User: How does a small helical protein grip a site made mostly of loops, where prolines, a leucine and valines lie among charged side chains? The target is a cupin type-2 domain-containing protein, and the starting design is a 77-residue minibinder.

Target: MTDKKMTMASAVAAVALVSTSSPLASEAITIAHAGSQPAIVGAPDRFTGSVRVEDSFKATAPATVGGATVTFEPGARTAWHSHPLGQTLIVTSGVGLVQMWGGPLQEIRSGDTVWIPPGVKHWHGASPQNGMSHIAFSESVEGKSVDWLEQVTDAQYSSQEAKGQQ

Starting binder: SSEKEKEAMKEIVEILKEAKKNPEITPLQTFGRVYAVITKKLPPSKGKSFVKKLRKRIKKLNSKTAEKVYRLLMRKL

Co-folded model of the target and the binder:
């Protein structure tokens, strides 16, 4: 009885009392600490294999950038997709692969920055033998940052050049 | 400038025609490709005026994809 009232009132009141003259809320620096949000399992209609999405972020207007850390187990990869304003990957660990439609399979490694131009159909993921993690970020137009397409088949994943059923 | 505008116009019209022929090419994918041509070939100050010039060509295509691409370009540029 008394425990519930004291716990709720004390926590809220203490936070509210420290602010006397502050920048506007739109001006405050915010920090999203790594690991503060639950990880999300990559949806099977957007990925093949085991994928974990962590530490999602989204800027406030007028900026439109958003992103997340994405971790792929060996063999795991995205579906084919494109970004209307392009996508940047920063590889943080492991050995990954990226491929544009009709182009060569390219290896990417920790420390690499990958730029995928606007509207380019592509996929990325881990190599068959090693996992890979990257930060991905992109901008949006009309609230849309990605256009998910078909899954990458095992034949396409193994190929030096994707020629698929497009 | 004028030469780059002519090159951009030609390339963009081909992108839009391809998208009309191929239903697997999405409007958002098409927007991205067109946007990249504009920003690569033209200075930022000329982007929106160029898109207004492109409007006449888009109308001739009778394509819902091209109309959506026009709207997205006007909003972004």
């Amino acid at each position: 009885m008394t425990d519930k009232k004291m716990t709720m009132a004390s926590a809220v009141a203490a936070v509210a009392l420290v602010s006397t003259s502050s920048p506007l809320a739109s001006e405050a620096i915010t920090i999203a600490h790594a690991g503060s949000q639950p990880a999300i399992v990559g949806a099977p209609d957007r990925f093949t294999g085991s994928v974990r999405v962590e530490d999602s972020f989204k800027a406030t207007a007028p900026a439109t950038v958003g992103g997340a850390t994405v971790t792929f187990e060996p063999g795991a990869r995205t579906a084919w997709h494109s970004h209307p304003l392009g996508q940047t990957l920063i590889v943080t660990s492991g050995v990954g692969l990226v491929q544009m439609w009709g182009g060569p399979l390219q290896e990417i490694r920790s420390g690499d920055t990958v730029w995928i131009p606007p509207g380019v159909k592509h996929w990325h993921g881990a190599s068959p033998q090693n996992g890979m993690s990257h930060i991905a970020f992109s901008e949006s137009v009309e609230g849309k940052s990605v256009d998910w397409l078909e899954q990458v088949t095992d034949a396409q994943y193994s190929s030096q050049e994707a020629k698929g059923q497009q | 400038s004028s030469e780059k505008e002519k090159e951009a116009m030609k390339e963009i019209v081909e992108i839009l025609k391809e998208a009309k022929k191929n239903p697997e090419i999405t409007p958002l994918q098409t927007f991205g490709r067109v946007y990249a041509v504009i920003t690569k070939k033209l200075p930022p100050s000329k982007g929106k005026s160029f898109v207004k010039k492109l409007r006449k060509r888009i109308k001739k295509l009778n394509s819902k994809t091209a109309e959506k691409v026009y709207r997205l370009l006007m909003r972004k540029l």

Reply: It has to cover the nonpolar patches without stranding the nearby charges away from water. Every structure and binding effect here is computed by a predictive model, not measured.

At the start, the binder's second helix lies across the target's Pro84, Leu85, Pro118 and Gly119, and its fourth helix meets Glu142 and Leu85. Binder Thr26, in a loop, hydrogen-bonds to target Asp147. Each design is compared with the parent, meaning the best one so far.

User: What happens on changing the binder's lysine 40 to glutamine, in the second helix?

Reply: Predicted binding is stronger, and this design becomes the parent. Neither side chain keeps steady contact with the target. Elsewhere, binder Gln29 gains a hydrogen bond to the backbone of target Gly119, while contacts with Asp147 and Leu85 loosen. The effect seems indirect, and the contacts do not clearly explain it.

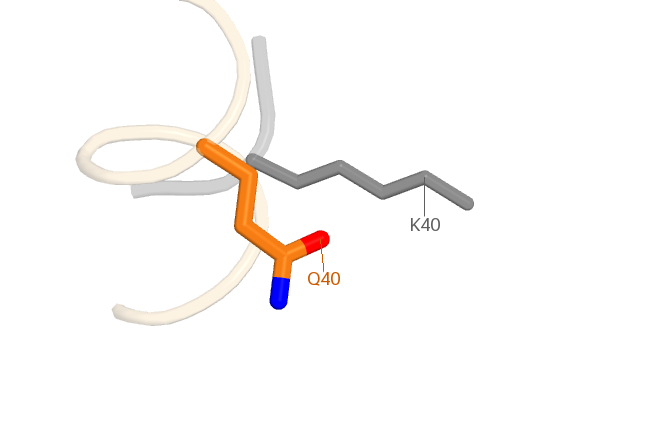
Lysine 40 to glutamine, with no target residue near enough to draw; close-ups show old side chains in gray, new ones in orange and target residues in blue. Dashes in these pictures mark polar contacts in a single prediction; the discussion ignores those that don't recur across predictions.

User: And lysine 76 to isoleucine, in the fourth helix?

Reply: Predicted binding is far weaker, so the parent stays. Lys76 only grazes target Leu85, and with isoleucine the binder has no reliable placement. A nonpolar side chain would seem to suit a leucine neighbor, so that contact does not account for the loss.

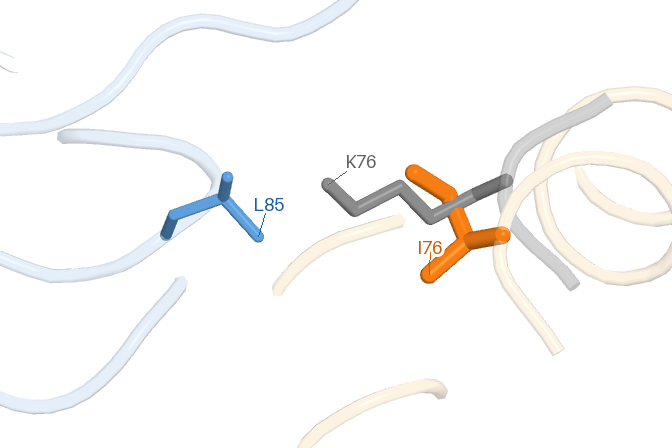
Lysine 76 to isoleucine, beside target Leu85.

User: What about leucine 28 to lysine, phenylalanine 31 to leucine, tyrosine 35 to arginine and arginine 75 to glutamine, all together?

Reply: The set makes predicted binding much weaker and is dropped. In the parent, Leu28 rests against target Pro84 and Lys144, Phe31 against Pro84 and Val141, and Tyr35 against Leu85, while Arg75 forms a salt bridge with Glu142. The variant has no dependable fit. Putting charges on nonpolar surface could be costly, but no single swap can be blamed.

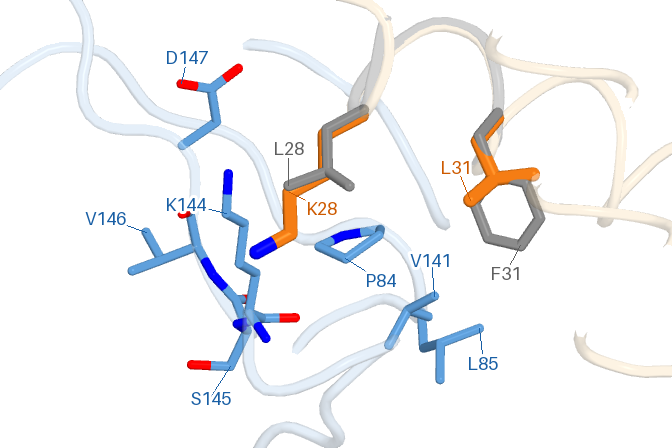
Leucine 28 to lysine and phenylalanine 31 to leucine, overlaid on the parent's pose near target Pro84, Leu85, Val141 and Lys144.

User: Suppose the second helix has glutamine 29 to asparagine.

Reply: That gives weaker predicted binding, and Gln29 stays. Asparagine keeps the hydrogen bond to the target's Gly119 backbone and adds one to Ser82, but no longer lies snugly against Gly119. Being one carbon shorter, it may give up more in packing than the new bond returns.

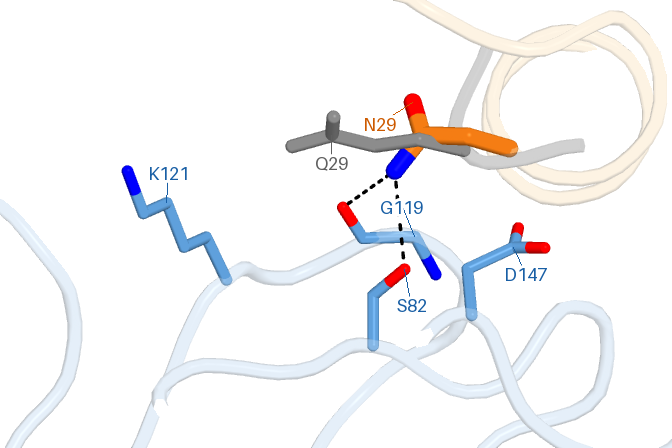
Glutamine 29 to asparagine, near target Ser82, Gly119, Lys121 and Asp147.

User: Next door, how does leucine 28 to isoleucine fare?

Reply: Predicted binding becomes far weaker, so leucine is kept. Its contacts with target Pro84 and Lys144 give way to a complex the model cannot place with confidence. Isoleucine has the same atoms but branches next to the backbone, which suggests that shape matters here beyond greasiness.

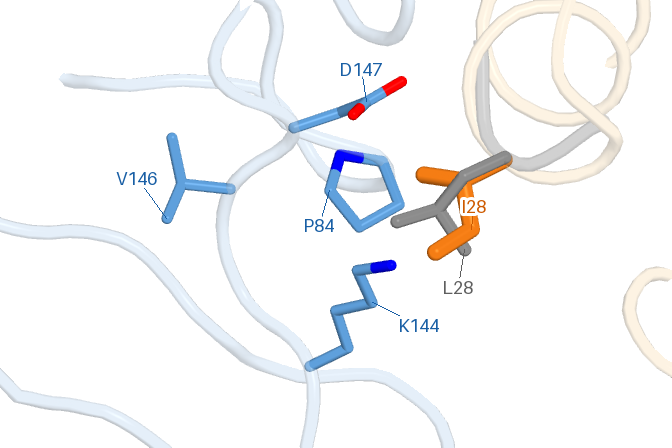
Leucine 28 to isoleucine, near target Pro84, Lys144 and Asp147.

User: What does glutamine 29 to methionine do alongside arginine 75 to histidine?

Reply: The pair strengthens predicted binding and becomes the parent. Met29 gives up the hydrogen bond to target Gly119 and lightly brushes it, along with Ser82, Lys121, Asp147 and Leu149. His75 still leans on Glu142, without the salt bridge, and binder Lys76 settles against Leu85. Those polar bonds appear dispensable, though this design cannot divide the credit between the swaps.

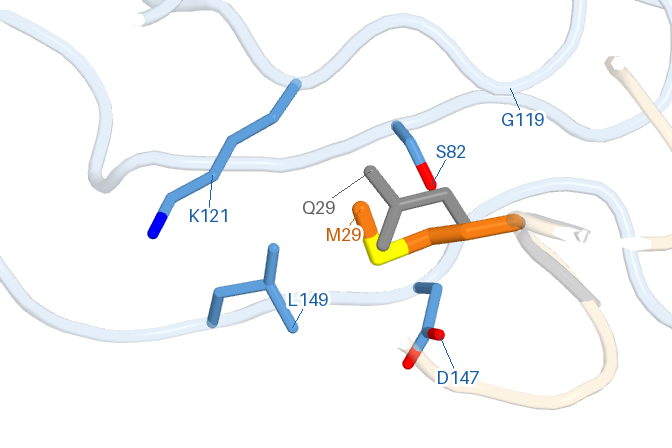
Glutamine 29 to methionine, among target Ser82, Gly119, Lys121, Asp147 and Leu149.

User: Now take threonine 26 to glycine, leucine 28 to isoleucine, glycine 32 to glutamate and arginine 71 to lysine.

Reply: Predicted binding is much weaker, and none is kept. No trustworthy complex emerges. In the parent, Thr26 hydrogen-bonds to target Asp147, Leu28 touches Pro84, Lys144 and Asp147, Gly32 skims Pro84, Pro118 and Gly119, and Arg71 pairs with Glu142. Isoleucine 28 has already done badly alone, so this says little about the other swaps.

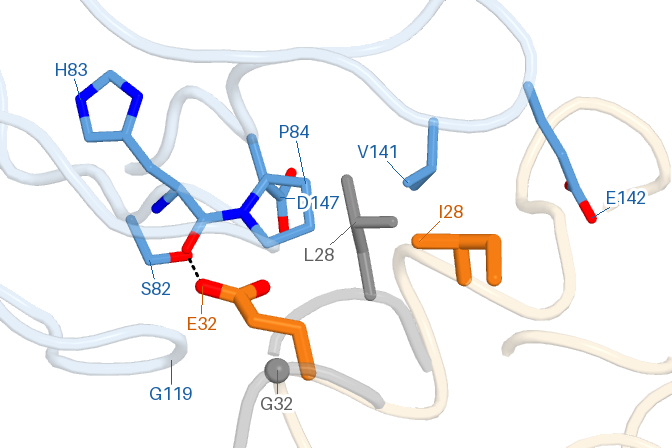
Glycine 32 to glutamate and leucine 28 to isoleucine, near target Pro84, Gly119, Val141 and Asp147.

User: Farther along the second helix, what about alanine 36 to tyrosine?

Reply: Stronger binding is predicted, and Tyr36 joins the parent. Alanine reaches only target Pro118, whereas tyrosine lies against Pro117 as well and hydrogen-bonds to Trp115. Aromatic rings stack well on prolines, so the gain plausibly comes from a broad face with a polar tip.

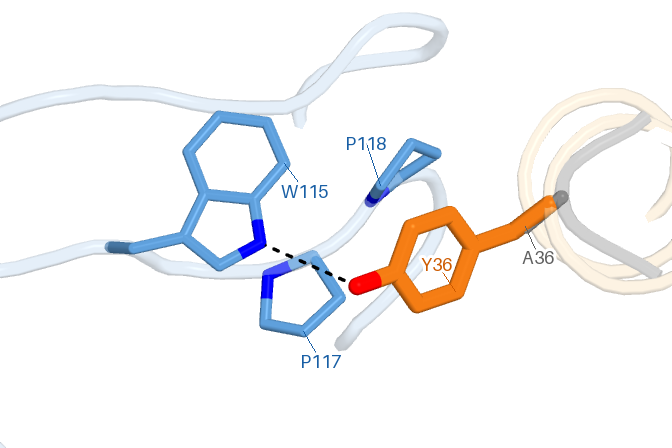
Alanine 36 to tyrosine, beside target Trp115, Pro117 and Pro118.

User: And leucine 28 to threonine with arginine 71 to alanine?

Reply: Together they leave predicted binding far weaker, and the parent stands. Thr28 still touches target Pro84 and Lys144 but loses Asp147. Ala71 drops the salt bridge to Glu142, and binder Tyr36 loses its bond to Trp115. New links from binder Lys68 to Glu142 and from Arg33 to the Gly119 backbone do not compensate. Threonine branches early, like isoleucine, but either swap could be responsible.

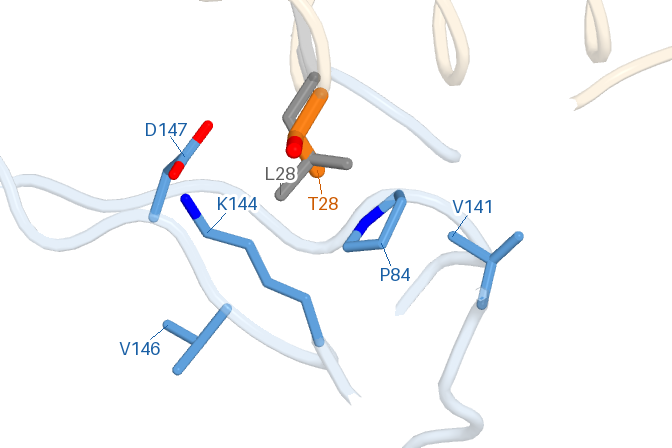
Leucine 28 to threonine, near target Pro84, Lys144 and Asp147.

User: What comes of valine 34 to alanine, lysine 46 to glutamate, lysine 76 to isoleucine and leucine 77 to phenylalanine?

Reply: Predicted binding is stronger, and all four pass into the parent. Ile76 sits against target Leu85, as the lysine does, and binder Tyr35 gains contact with Pro118. Position 34 in the second helix, 46 in the third and 77 at the chain's end have no steady target contact before or after. Isoleucine 76 does very badly alone in an earlier parent, so its effect seems to depend on its surroundings, and no one swap earns the credit.

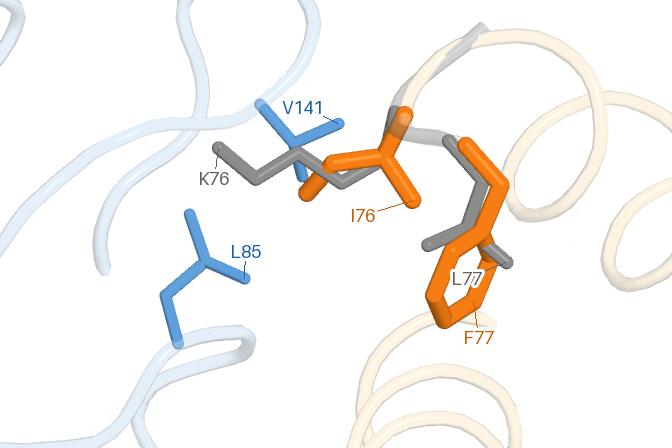
Lysine 76 to isoleucine and leucine 77 to phenylalanine, near target Leu85 and Val141.

User: How about methionine 29 to glutamate plus glycine 32 to glutamine?

Reply: This design has much weaker predicted binding and is set aside. In the parent, Met29 now rests on target Leu149 and Gly32 lies just off Pro84, Pro118 and Gly119. The variant finds no convincing position. A carboxylate near Leu149 and Asp147 could be unwelcome, as could bulk at 32, but the two are not separated.

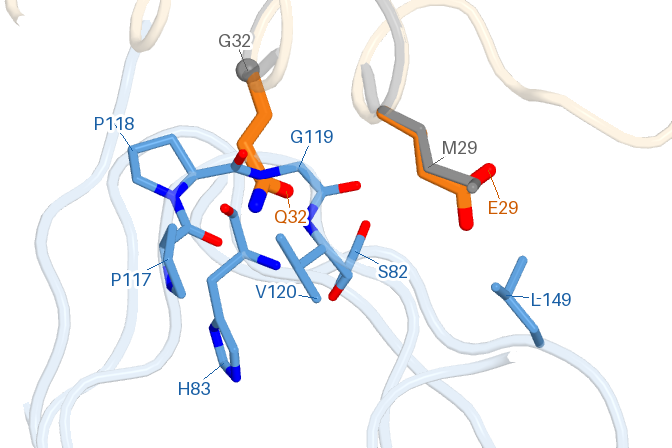
Glycine 32 to glutamine and methionine 29 to glutamate, overlaid on the parent's pose near target Ser82, Pro118, Gly119 and Leu149.

User: What if the only swap is phenylalanine 31 to tyrosine?

Reply: Far weaker binding is predicted, so Phe31 remains. Its ring nestles among target Pro84, Leu85 and Val141, and with tyrosine the docking becomes uncertain. The added hydroxyl probably lacks room or a partner in that nonpolar patch.

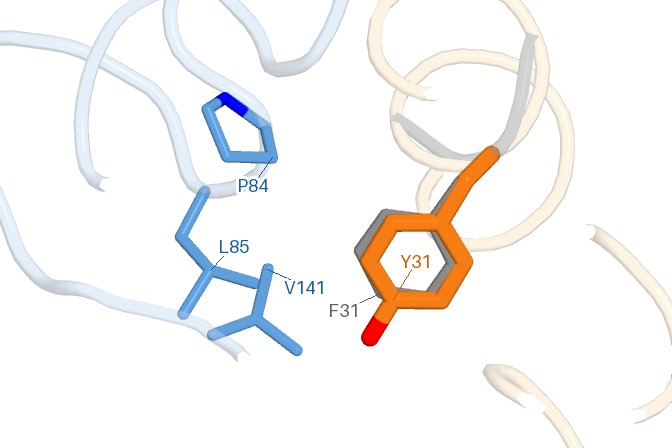
Phenylalanine 31 to tyrosine, beside target Pro84, Leu85 and Val141.

User: And methionine 29 to valine?

Reply: Predicted binding turns out much weaker, and the swap is not kept. Methionine reaches target Leu149, while the valine design has no reliable arrangement. Valine is nonpolar too, but it is short, branched and less comfortable in a helix, so reach and flexibility may be what count.

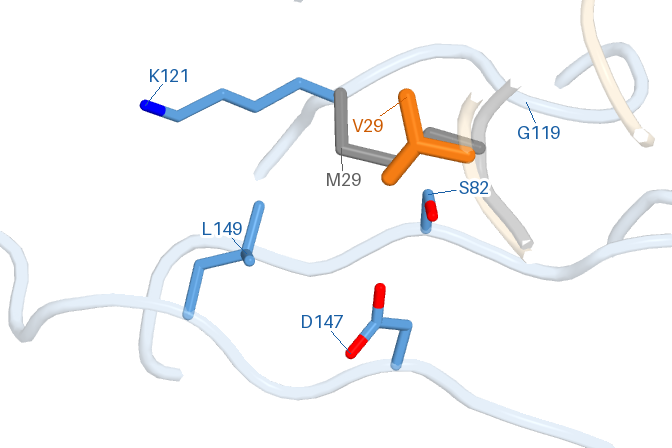
Methionine 29 to valine, near target Ser82, Gly119, Asp147 and Leu149.

User: What does tyrosine 36 to arginine do?

Reply: It weakens predicted binding, leaving the parent unchanged. Arginine touches target Pro118 and hydrogen-bonds to its backbone, but loses Pro117 and the bond to Trp115. Binder Met29 and Arg33 gain contacts with Gly119, while Ile76 leaves Leu85. A flexible chain seems to cover the prolines less well than a ring.

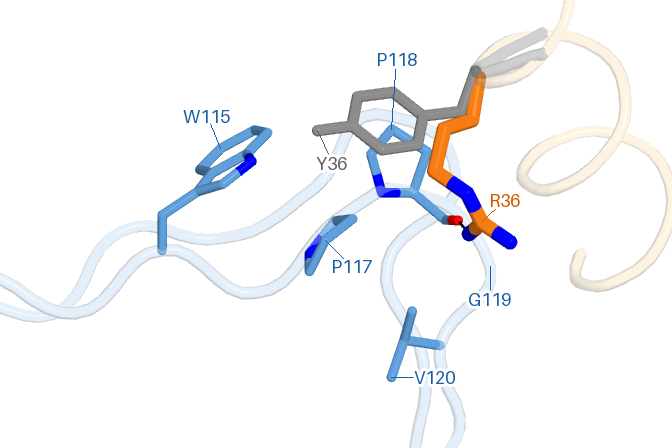
Tyrosine 36 to arginine, beside target Trp115, Pro117, Pro118 and Gly119.

User: How does methionine 29 to glutamine, the starting residue, compare?

Reply: Predicted binding is weaker, so methionine stays. Glutamine lies against target Gly119 instead of Leu149. This isolates position 29 and suggests that, at similar length, a nonpolar end suits the spot better than an amide.

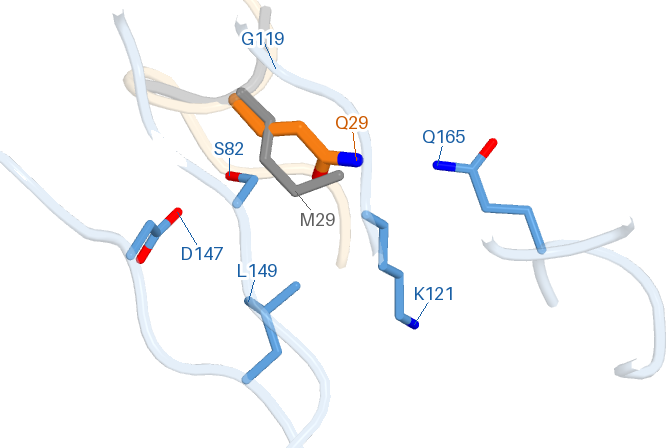
Methionine 29 to glutamine, near target Ser82, Gly119, Lys121 and Leu149.

User: What about phenylalanine 31 to leucine on its own?

Reply: The result is far weaker predicted binding, and the parent holds. Leucine only brushes target Pro84 and Val141 and loses Leu85. Binder Tyr36 also loses its bond to Trp115, though Arg33 gains one to the Gly119 backbone. Taken with the tyrosine result, this suggests a patch that leucine underfills and a hydroxyl disturbs.

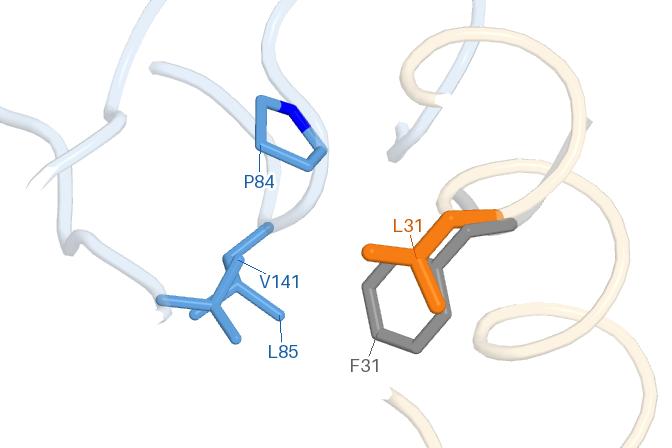
Phenylalanine 31 to leucine, beside target Pro84, Leu85 and Val141.

User: And glycine 32 to leucine?

Reply: Binding is predicted to be much weaker, so glycine is retained. Gly32 sits close to target Pro84, Pro118 and Gly119, and with leucine no credible complex forms. The helix probably passes too near these loops to admit a large side chain, which also fits the designs carrying glutamate or glutamine here.

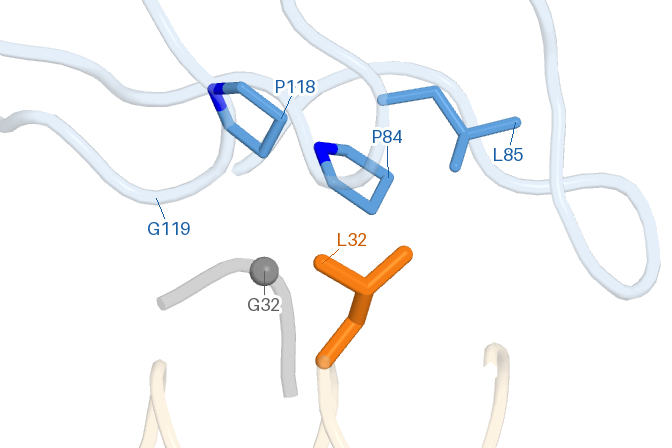
Glycine 32 to leucine, among target Pro84, Leu85, Pro118 and Gly119.

User: What happens with tyrosine 36 to glutamine?

Reply: Predicted binding is far weaker, and Tyr36 stays. Glutamine keeps contact with target Pro118 but loses Pro117 and the hydrogen bond to Trp115. As with alanine and arginine, touching Pro118 seems a poor substitute for spanning the whole patch.

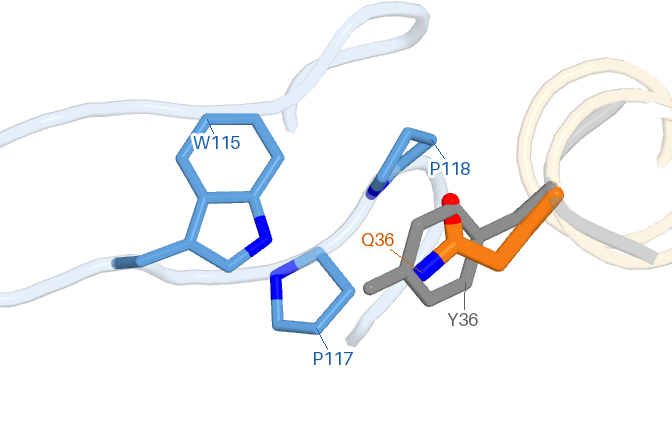
Tyrosine 36 to glutamine, beside target Trp115, Pro117 and Pro118.

User: Which design is best overall?

Reply: It is the parent carrying Met29, Ala34, Tyr36, Gln40, Glu46, His75, Ile76 and Phe77. Its predicted binding is far stronger than the starting design's, and its interface is modelled with confidence.

Final binder: SSEKEKEAMKEIVEILKEAKKNPEITPLMTFGRAYYVITQKLPPSEGKSFVKKLRKRIKKLNSKTAEKVYRLLMHIF

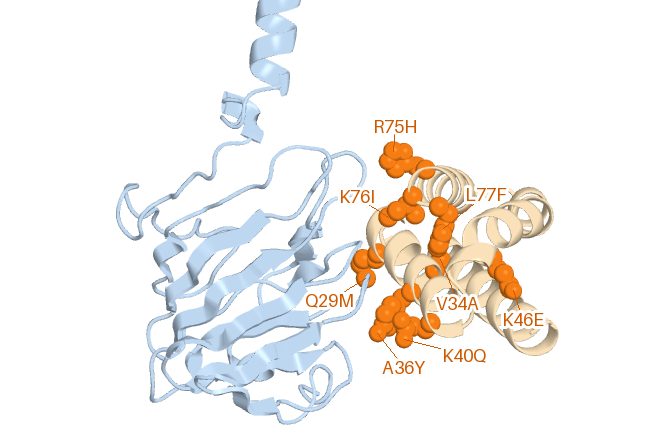
The whole final complex, with the target in pale blue, the binder in pale orange and side chains that differ from the start as orange spheres.

User: So what does this target want from a binder?

Reply: The predictions favor a closely fitted, largely nonpolar face on the binder's second helix. That means leucine at 28 against target Pro84, Lys144 and Asp147, a long, unbranched nonpolar chain at 29 reaching Leu149, and phenylalanine at 31 among Pro84, Leu85 and Val141. Glycine at 32 appears to allow a close approach, and tyrosine at 36 covers Pro117 and Pro118 while bonding to Trp115.

Around that core, binder Thr26 hydrogen-bonds to target Asp147, Arg33 meets Gly119, Tyr35 touches Leu85 and Pro118, Leu72 and His75 lean on Glu142, and Ile76 rests on Leu85. The preferences at these positions are less certain.

The predictions disfavor branching next to the backbone at 28 or 29, shorter or polar chains at 29, a hydroxyl or a smaller side chain at 31, bulk at 32 and flexible polar chains at 36. In these models, an extra hydrogen bond does not make up for lost packing.